# Design review: a minibinder against a DUF3805 domain protein

The target is a DUF3805 domain-containing protein from *Aquisphaera giovannonii*; the sequence used may be one domain of it. The binder is a minibinder of 85 residues. Everything here, structures and outcomes alike, is computed: no binder described below has been made or tested, and every effect on binding is a prediction.

Target sequence: MATLFGGTHWRVRLPAGWRGEHDDTCATVAADSGVGALQFSSARKEGRPVTDDDLRDFAAEHVEAGARLAEVSLGDFTGYHLHFGTEDASWRNWYLRRGSVALFVAYNCEPSQRGVEVREIRTILASLASDEPAA

Starting design: MSEIEEIVERIIRIIEEFIENGDPNSLKDVRELQRRIAELIAEFKGEVPREIFRRIVQRLKDKAGWDIFSFLLFMIFSRIRRRRR

The site combines a sheet surface with a neighboring helix. On the sheet, the target offers Cys26, Gln39, Ser41, Ser42, Ala43, Ala102, Leu103 and Phe104, a mostly small and nonpolar patch. The target's helix adds Phe58 and a row of acids: Asp57, Glu61 and Glu64. A loop carries the basic residues Lys45 and Arg48.

The starting design lays its last helix over the sheet. The binder's Phe71, Phe74 and Met75 cover the nonpolar patch, while its Arg79 and Arg81 form salt bridges with the target's Glu61 and Glu110. Elsewhere in the binder, Arg31 pairs with the target's Glu64, Leu27 sits against Asp57, and Phe53 sits against Thr25.

## 1. p.Phe71Leu + p.Met75Leu

Both replacements fall on the binder's last helix. Phe71 is its most connected residue, touching the target's Ser41, Ser42, Ala43, Phe58, Ala102, Leu103 and Phe104. Met75 rests on the target's Phe58, Tyr95 and Phe104.

Binding to the target under p.Phe71Leu + p.Met75Leu is predicted to be greatly impaired, so the working design stays as it is. The model places neither leucine reliably, so no new contacts can be described. A likely reason is that leucine lacks the aromatic ring that Phe71 lays across this patch, but the two changes are not separated here.

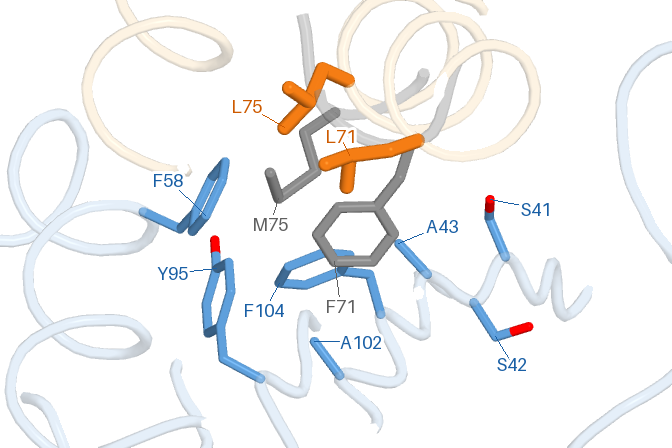
p.Phe71Leu + p.Met75Leu, with the old side chains in gray, the new ones in orange and the target's residues, including Ser41, Phe58, Tyr95 and Phe104, in blue. In every panel, a dashed line is a polar contact in that particular model; a bond that most other predictions lack is treated as absent in the text.

## 2. p.Arg79Asn + p.Arg81Pro

These replacements remove two positive charges near the end of the same helix. In the working design, the binder's Arg79 forms a salt bridge with the target's Glu61, and its Arg81 forms one with Glu110.

Computed for p.Arg79Asn + p.Arg81Pro: essentially unaltered binding to the target. The working design is kept. Asn79 has only slight contact with the target's His62, Phe84 and Trp91, while Pro81 settles against Ala89 and Trp91. The new nonpolar contact may offset the lost charge pairs.

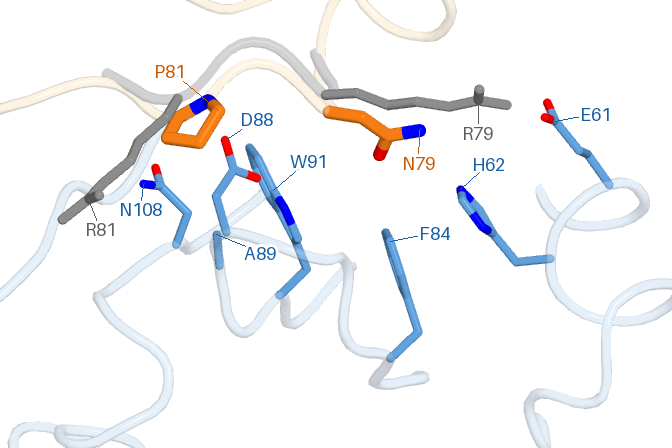
p.Arg79Asn + p.Arg81Pro beside the target's Glu61, His62, Phe84, Ala89 and Trp91.

## 3. p.Asn25Asp

Asn25 lies in a binder loop, where it makes only light contact with the target's Lys45 and Arg48. The replacement keeps the side chain about the same size and gives it a negative charge.

If p.Asn25Asp is made, the binder is predicted to bind the target better. The replacement is carried forward. Asp25 now lies against the target's Lys45, and its backbone hydrogen-bonds to Arg48. Nearby, the binder's Trp66 gains contact with the target's Asp24, and Val30 gains contact with Phe58. An acid probably suits this spot because both neighboring target side chains are basic.

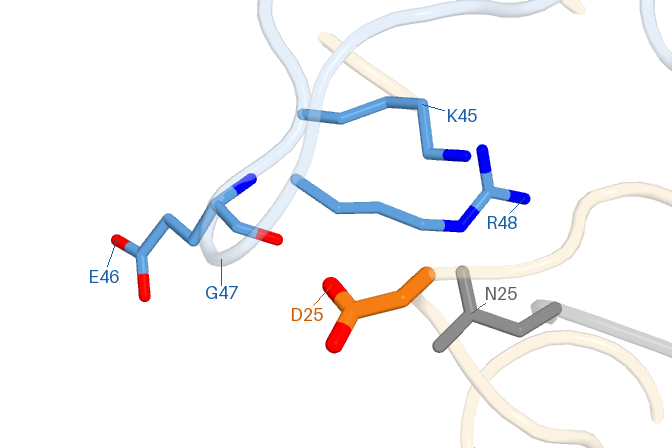
p.Asn25Asp beside the target's Lys45, Glu46, Gly47 and Arg48.

## 4. p.Ser78Tyr + p.Arg79Lys

This variant returns to the last helix. The binder's Ser78 touches only the target's Phe104, and Arg79 holds its salt bridge with Glu61. One replacement adds a large aromatic side chain; the other exchanges one basic residue for another.

Binding to the target under p.Ser78Tyr + p.Arg79Lys is predicted to be greatly improved, and both replacements join the working design. Tyr78 hydrogen-bonds to the target's His62 and Asn93 and lies against Phe84, Trp91, Asn93, Phe104 and Ala106. Lys79 keeps the salt bridge with Glu61 and adds contact with Phe84 and Trp91. The binder's Arg82 also shifts its salt bridge from the target's Asp23 to Asp88. Tyrosine plausibly suits this area because it offers both an aromatic face and a polar group, though the gain belongs to the pair as tested.

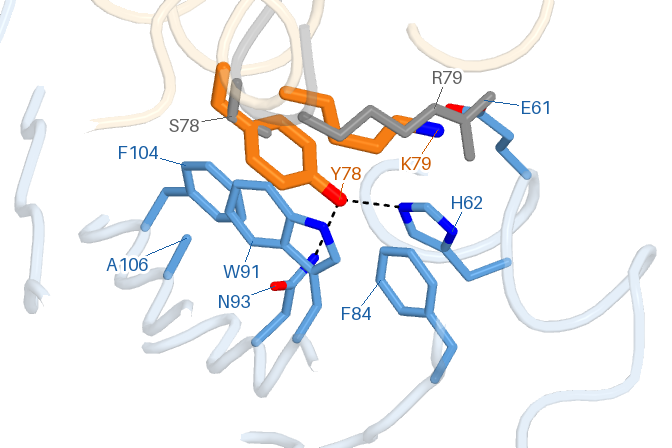
p.Ser78Tyr + p.Arg79Lys beside the target's Glu61, His62, Phe84, Trp91, Asn93 and Phe104.

## 5. p.Ala38Arg + p.Asp67Glu

Ala38, on the binder's second helix, has no lasting contact with the target. Asp67, on the last helix, has slight contact with the target's His9, Ser42, Ala43 and Arg44. The variant adds a long basic side chain at the first position and lengthens the acid at the second.

Computed for p.Ala38Arg + p.Asp67Glu: much weaker binding to the target. Neither replacement is kept. The new contacts look favorable on their own: Arg38 forms a salt bridge with the target's Glu61, and Glu67 hydrogen-bonds to His9 and touches Ala43. However, the binder's Lys79 loses its own salt bridge with Glu61, and Asp29 loses a backbone hydrogen bond to Asp57. Arg38 may simply be competing with Lys79 for one acid; this variant alone cannot show which replacement does the harm.

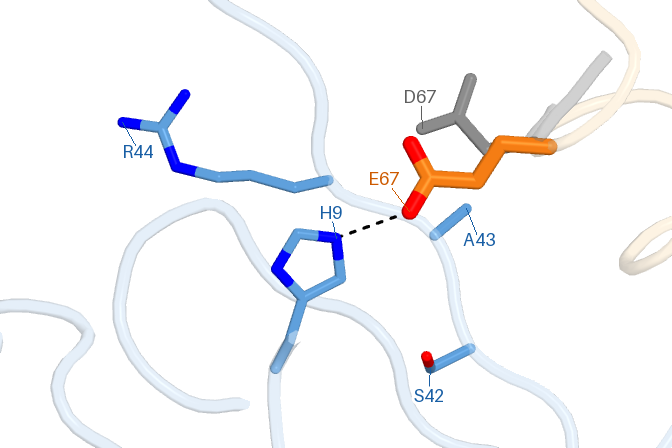
p.Asp67Glu, from the variant that also carries p.Ala38Arg, beside the target's His9, Ser42, Ala43 and Arg44.

## 6. p.Ile68Trp

Ile68 follows directly on the last helix and only grazes the target's Ala43 and Arg44. The replacement puts a much larger aromatic side chain there.

If p.Ile68Trp is made, the binder is predicted to bind the target worse. The working design is unchanged. Trp68 does reach more of the target, touching Ala43, Arg44, Lys45, Phe58 and Ala102. In exchange, the binder's Leu27 leaves Phe58, and the backbones of Asp29 and Val30 lose their hydrogen bonds to Asp57. The added bulk may be displacing this neighboring segment.

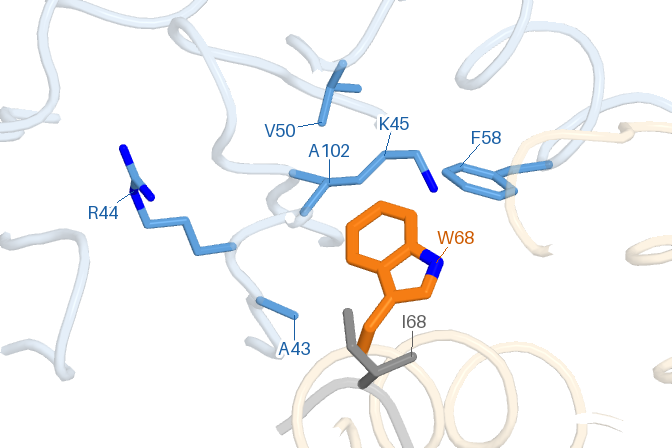
p.Ile68Trp beside the target's Ala43, Arg44, Lys45, Phe58 and Ala102.

## 7. p.Phe53Asn + p.Phe74Ala

Two aromatic residues are replaced together. The binder's Phe53, on the third helix, lies against the target's Thr25. Phe74, on the last helix, covers Cys26, Gln39, Ser41 and Phe104.

Binding to the target under p.Phe53Asn + p.Phe74Ala is predicted to be greatly impaired, and the working design stands. Asn53 has no lasting target contact, and Ala74 keeps only a trace of contact with Ser41 and Phe104. New polar contacts appear elsewhere, including a salt bridge from the binder's Arg31 to Asp57, but they do not make up the difference. Loss of nonpolar surface is the probable cause, with the share of each position unknown.

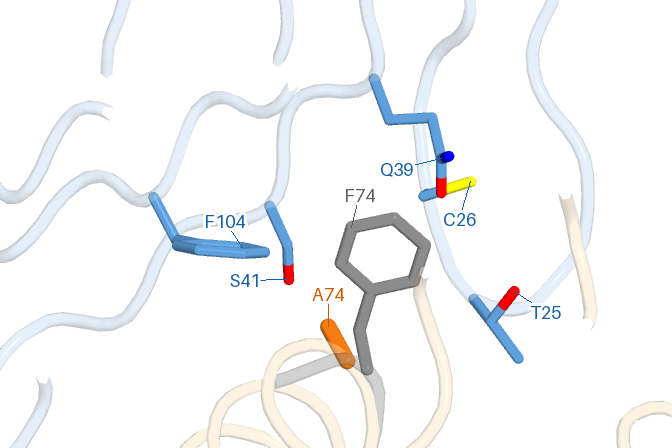
p.Phe74Ala, from the variant that also carries p.Phe53Asn, beside the target's Thr25, Cys26, Gln39, Ser41 and Phe104.

## 8. p.Asp67Glu

This replacement, seen earlier alongside p.Ala38Arg, is now made alone. The binder's Asp67 still has only slight contact with the target's His9, Ser42, Ala43 and Arg44.

Computed for p.Asp67Glu: tighter binding to the target. The replacement is carried forward. Glu67 hydrogen-bonds to the target's His9 and to the backbone of Arg44, and it touches His9 and Ala43. The extra length probably lets the same negative charge reach partners that aspartate only approaches. The result also suggests that Arg38 is what spoils the earlier pair.

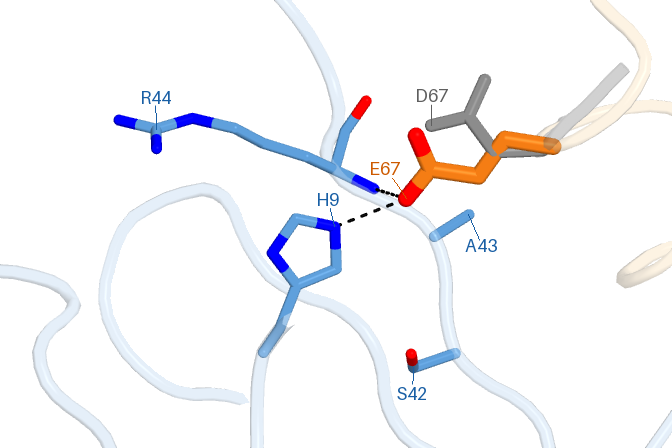
p.Asp67Glu alone, beside the target's His9, Ser42, Ala43 and Arg44.

## 9. p.Ser26Asp

Ser26 sits beside Asp25 in the binder's loop, with slight contact to the target's Lys45 and Asp54. The replacement adds another acid next to the basic loop.

If p.Ser26Asp is made, the binder is predicted to bind the target about equally well. The working design keeps Ser26. Asp26 forms a salt bridge with the target's Arg48, as does the binder's Asp23, and Asp25 hydrogen-bonds to the backbone of Gly47. With Asp25 already present, more negative charge here may be redundant.

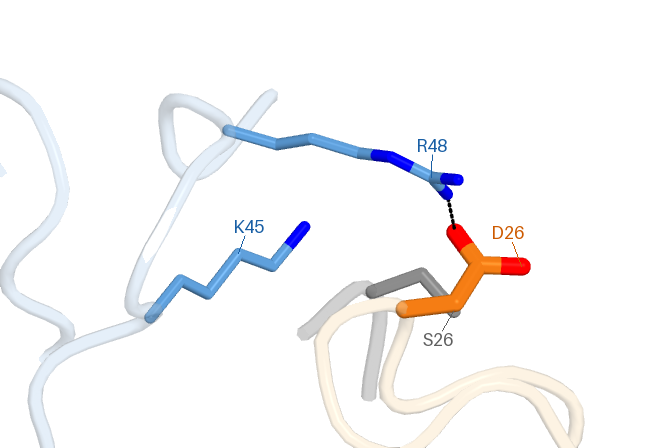
p.Ser26Asp beside the target's Lys45 and Arg48.

## 10. p.Ile41Val

Ile41 is on the binder's second helix and has no lasting contact with the target. The replacement trims the side chain slightly.

Binding to the target under p.Ile41Val is predicted to be impaired, and the working design is unchanged. Val41 does not touch the target either. The binder's Arg31 loses a backbone hydrogen bond to Asp57, while Phe71 gains contact with Leu103. These small shifts do not clearly explain the result.

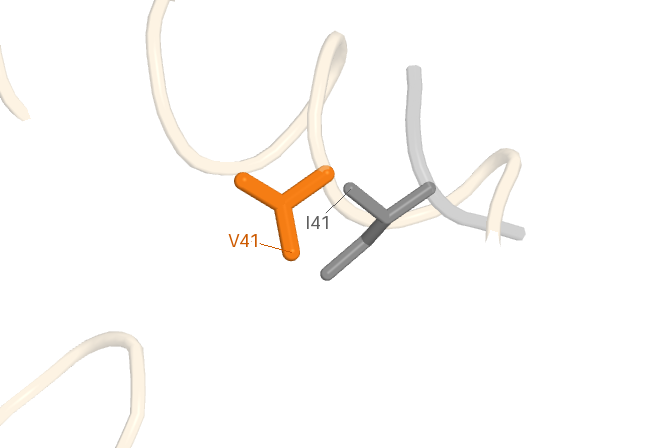
p.Ile41Val, with no target residue close enough to be drawn.

## 11. p.Glu67Val

Glu67 in the working design hydrogen-bonds to the target's His9 and to the backbone of Arg44, and touches His9 and Ala43. The replacement exchanges this acid for a shorter, nonpolar side chain.

Computed for p.Glu67Val: much weaker binding to the target. Glu67 stays. The model gives no dependable placement for Val67, so its contacts cannot be read. Valine's side chain has neither charge nor hydrogen-bonding ability, which probably leaves the polar partners here unmet.

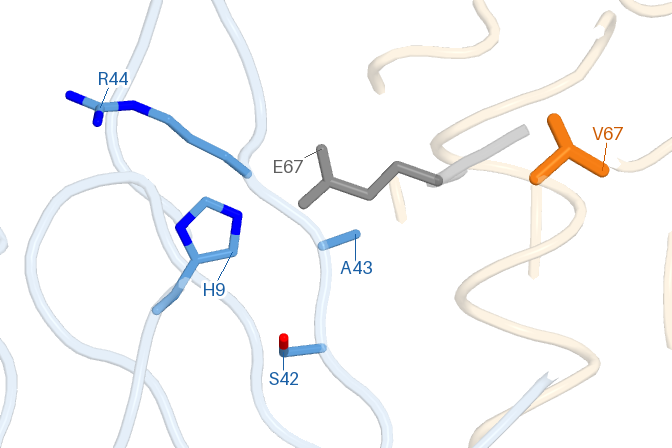
p.Glu67Val laid onto the earlier design's pose, beside the target's His9, Ser42, Ala43 and Arg44.

## 12. p.Phe71Val

Phe71 is changed again, this time alone. In the working design it touches the target's Ser41, Ser42, Ala43, Phe58, Ala102 and Phe104.

If p.Phe71Val is made, the binder is predicted to bind the target much worse. Phe71 is retained. Val71 cannot be placed with confidence. The likely reason is the loss of aromatic surface, which fits the earlier leucine variant as well.

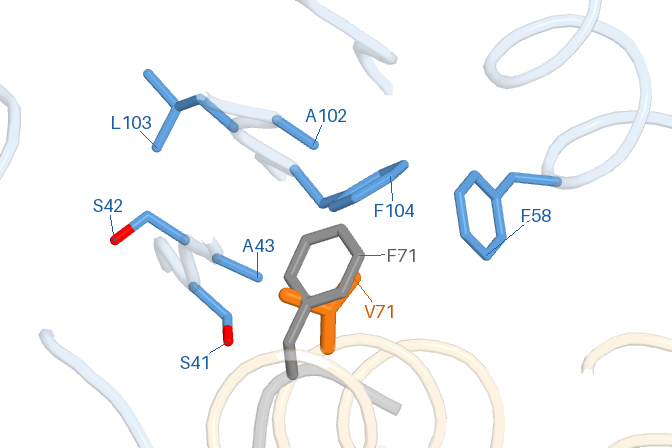
p.Phe71Val beside the target's Ser41, Ser42, Ala43, Phe58, Ala102 and Phe104.

## 13. p.Arg50Leu

Arg50, on the binder's third helix, has no lasting contact with the target. The replacement removes its charge and leaves a nonpolar side chain.

Binding to the target under p.Arg50Leu is predicted to be greatly impaired, so Arg50 remains. Leu50 makes no target contact either. The only listed change is that the binder's Arg31 no longer lies against Glu61, which seems too little to account for so large an effect.

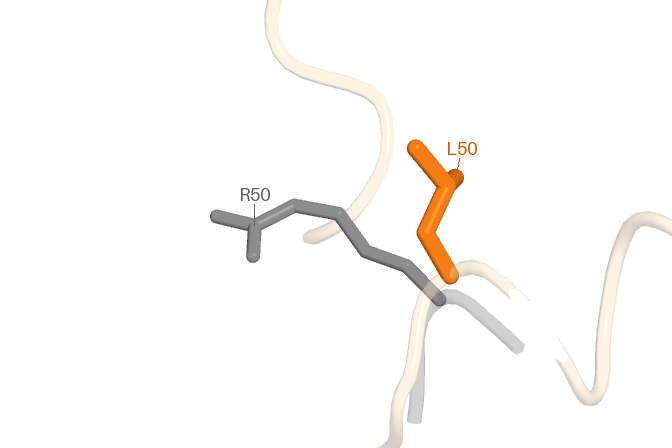
p.Arg50Leu, with no target residue close enough to be drawn.

## 14. p.Ile52Ala

Ile52 is on the same helix and is also out of lasting contact with the target. The replacement leaves a much smaller side chain.

Computed for p.Ile52Ala: weaker binding to the target. The working design keeps Ile52. Ala52 gains no contact, and the binder's Arg31 loses both its backbone hydrogen bond to Asp57 and its contact with Glu61. The effect must be indirect, and the contacts do not show how it arises.

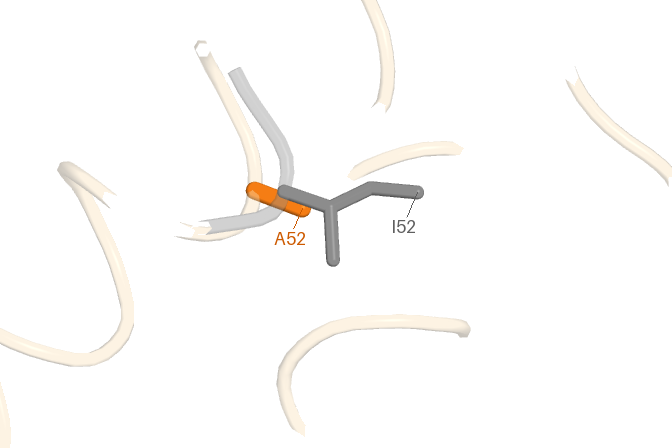
p.Ile52Ala, with no target residue close enough to be drawn.

## 15. p.Gln34Leu + p.Ala38Arg

Both positions are on the binder's second helix. Gln34 only brushes the target's Glu61, and Ala38 has no lasting contact. Arginine at position 38 is now paired with a nonpolar replacement at position 34.

If p.Gln34Leu + p.Ala38Arg is made, the binder is predicted to bind the target much worse. The working design is unchanged. Arg38 again forms a salt bridge with the target's Glu61, and Leu34 slightly touches Phe58. Meanwhile, the backbones of Asp29 and Val30 lose their hydrogen bonds to Asp57, and Val30 leaves Phe58. The new charge pair probably costs more than it returns, although Leu34 is never tested alone.

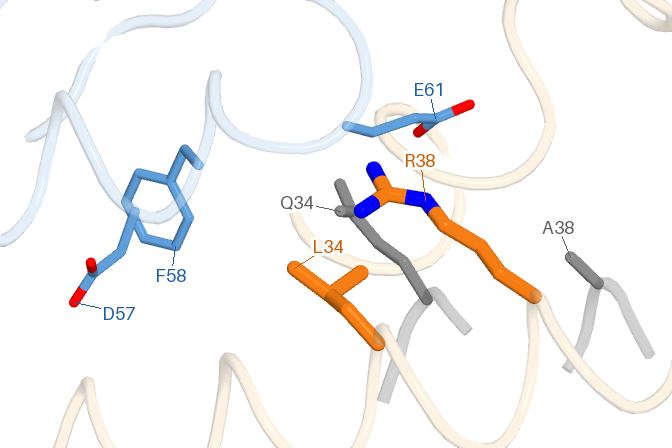
p.Gln34Leu + p.Ala38Arg beside the target's Asp57, Phe58 and Glu61.

## 16. p.Arg85Ser

Arg85 is the binder's last residue and has no lasting contact with the target. The replacement removes its charge and shortens it.

Binding to the target under p.Arg85Ser is predicted to be preserved, and the working design keeps Arg85. Ser85 comes only lightly near the target's Ala30, Gly34, Gly36 and Ala37. Little is lost, presumably because the arginine contributes little there.

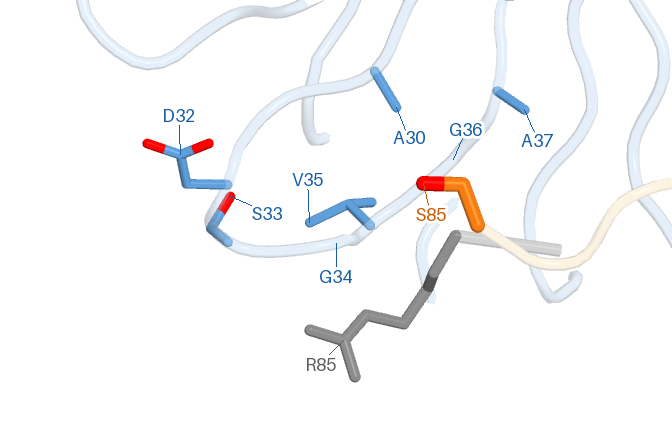
p.Arg85Ser beside the target's Ala30, Gly34, Gly36 and Ala37.

## The final design

The best design overall is the start carrying p.Asn25Asp + p.Asp67Glu + p.Ser78Tyr + p.Arg79Lys. It is predicted to bind far better than the starting design.

Final design: MSEIEEIVERIIRIIEEFIENGDPDSLKDVRELQRRIAELIAEFKGEVPREIFRRIVQRLKDKAGWEIFSFLLFMIFYKIRRRRR

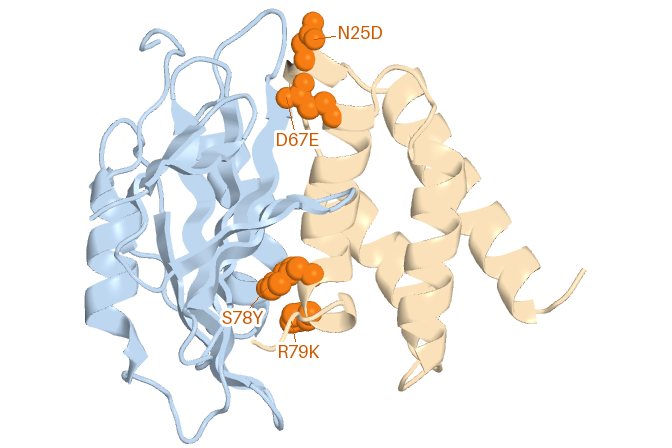
The whole final complex, with the target in pale blue, the binder in pale orange and the side chains that differ from the start as orange spheres.

## What this target wants from a binder

The predictions favor an aromatic side chain at binder position 71, over the target's Ser41 to Ala43, Phe58 and Ala102. Valine alone is much worse there, and leucine fares no better when paired with a change at 75. Phe53 and Phe74 also look worth keeping, though they are tested only together.

At position 78, tyrosine is favored for the area around the target's His62, Trp91, Asn93 and Phe104, with lysine at 79 facing Glu61. That evidence covers the pair, not either residue alone.

Acids are favored where the target is basic or offers hydrogen-bonding partners. At position 67, glutamate is predicted to beat aspartate, and valine does badly. At position 25, aspartate beats asparagine near Lys45 and Arg48, while a further acid at 26 adds nothing clear.

The predictions advise against arginine at 38, which does badly in both pairs despite its salt bridge with Glu61, and against tryptophan at 68, despite its wider contact. A new contact is not enough if it disturbs the segment from Leu27 to Arg31, which holds the target's Asp57 and Phe58. Ile41, Arg50 and Ile52 are also best left alone, even though they do not touch the target. Position 85 appears tolerant, as did 79 and 81 when changed together before Tyr78 was present.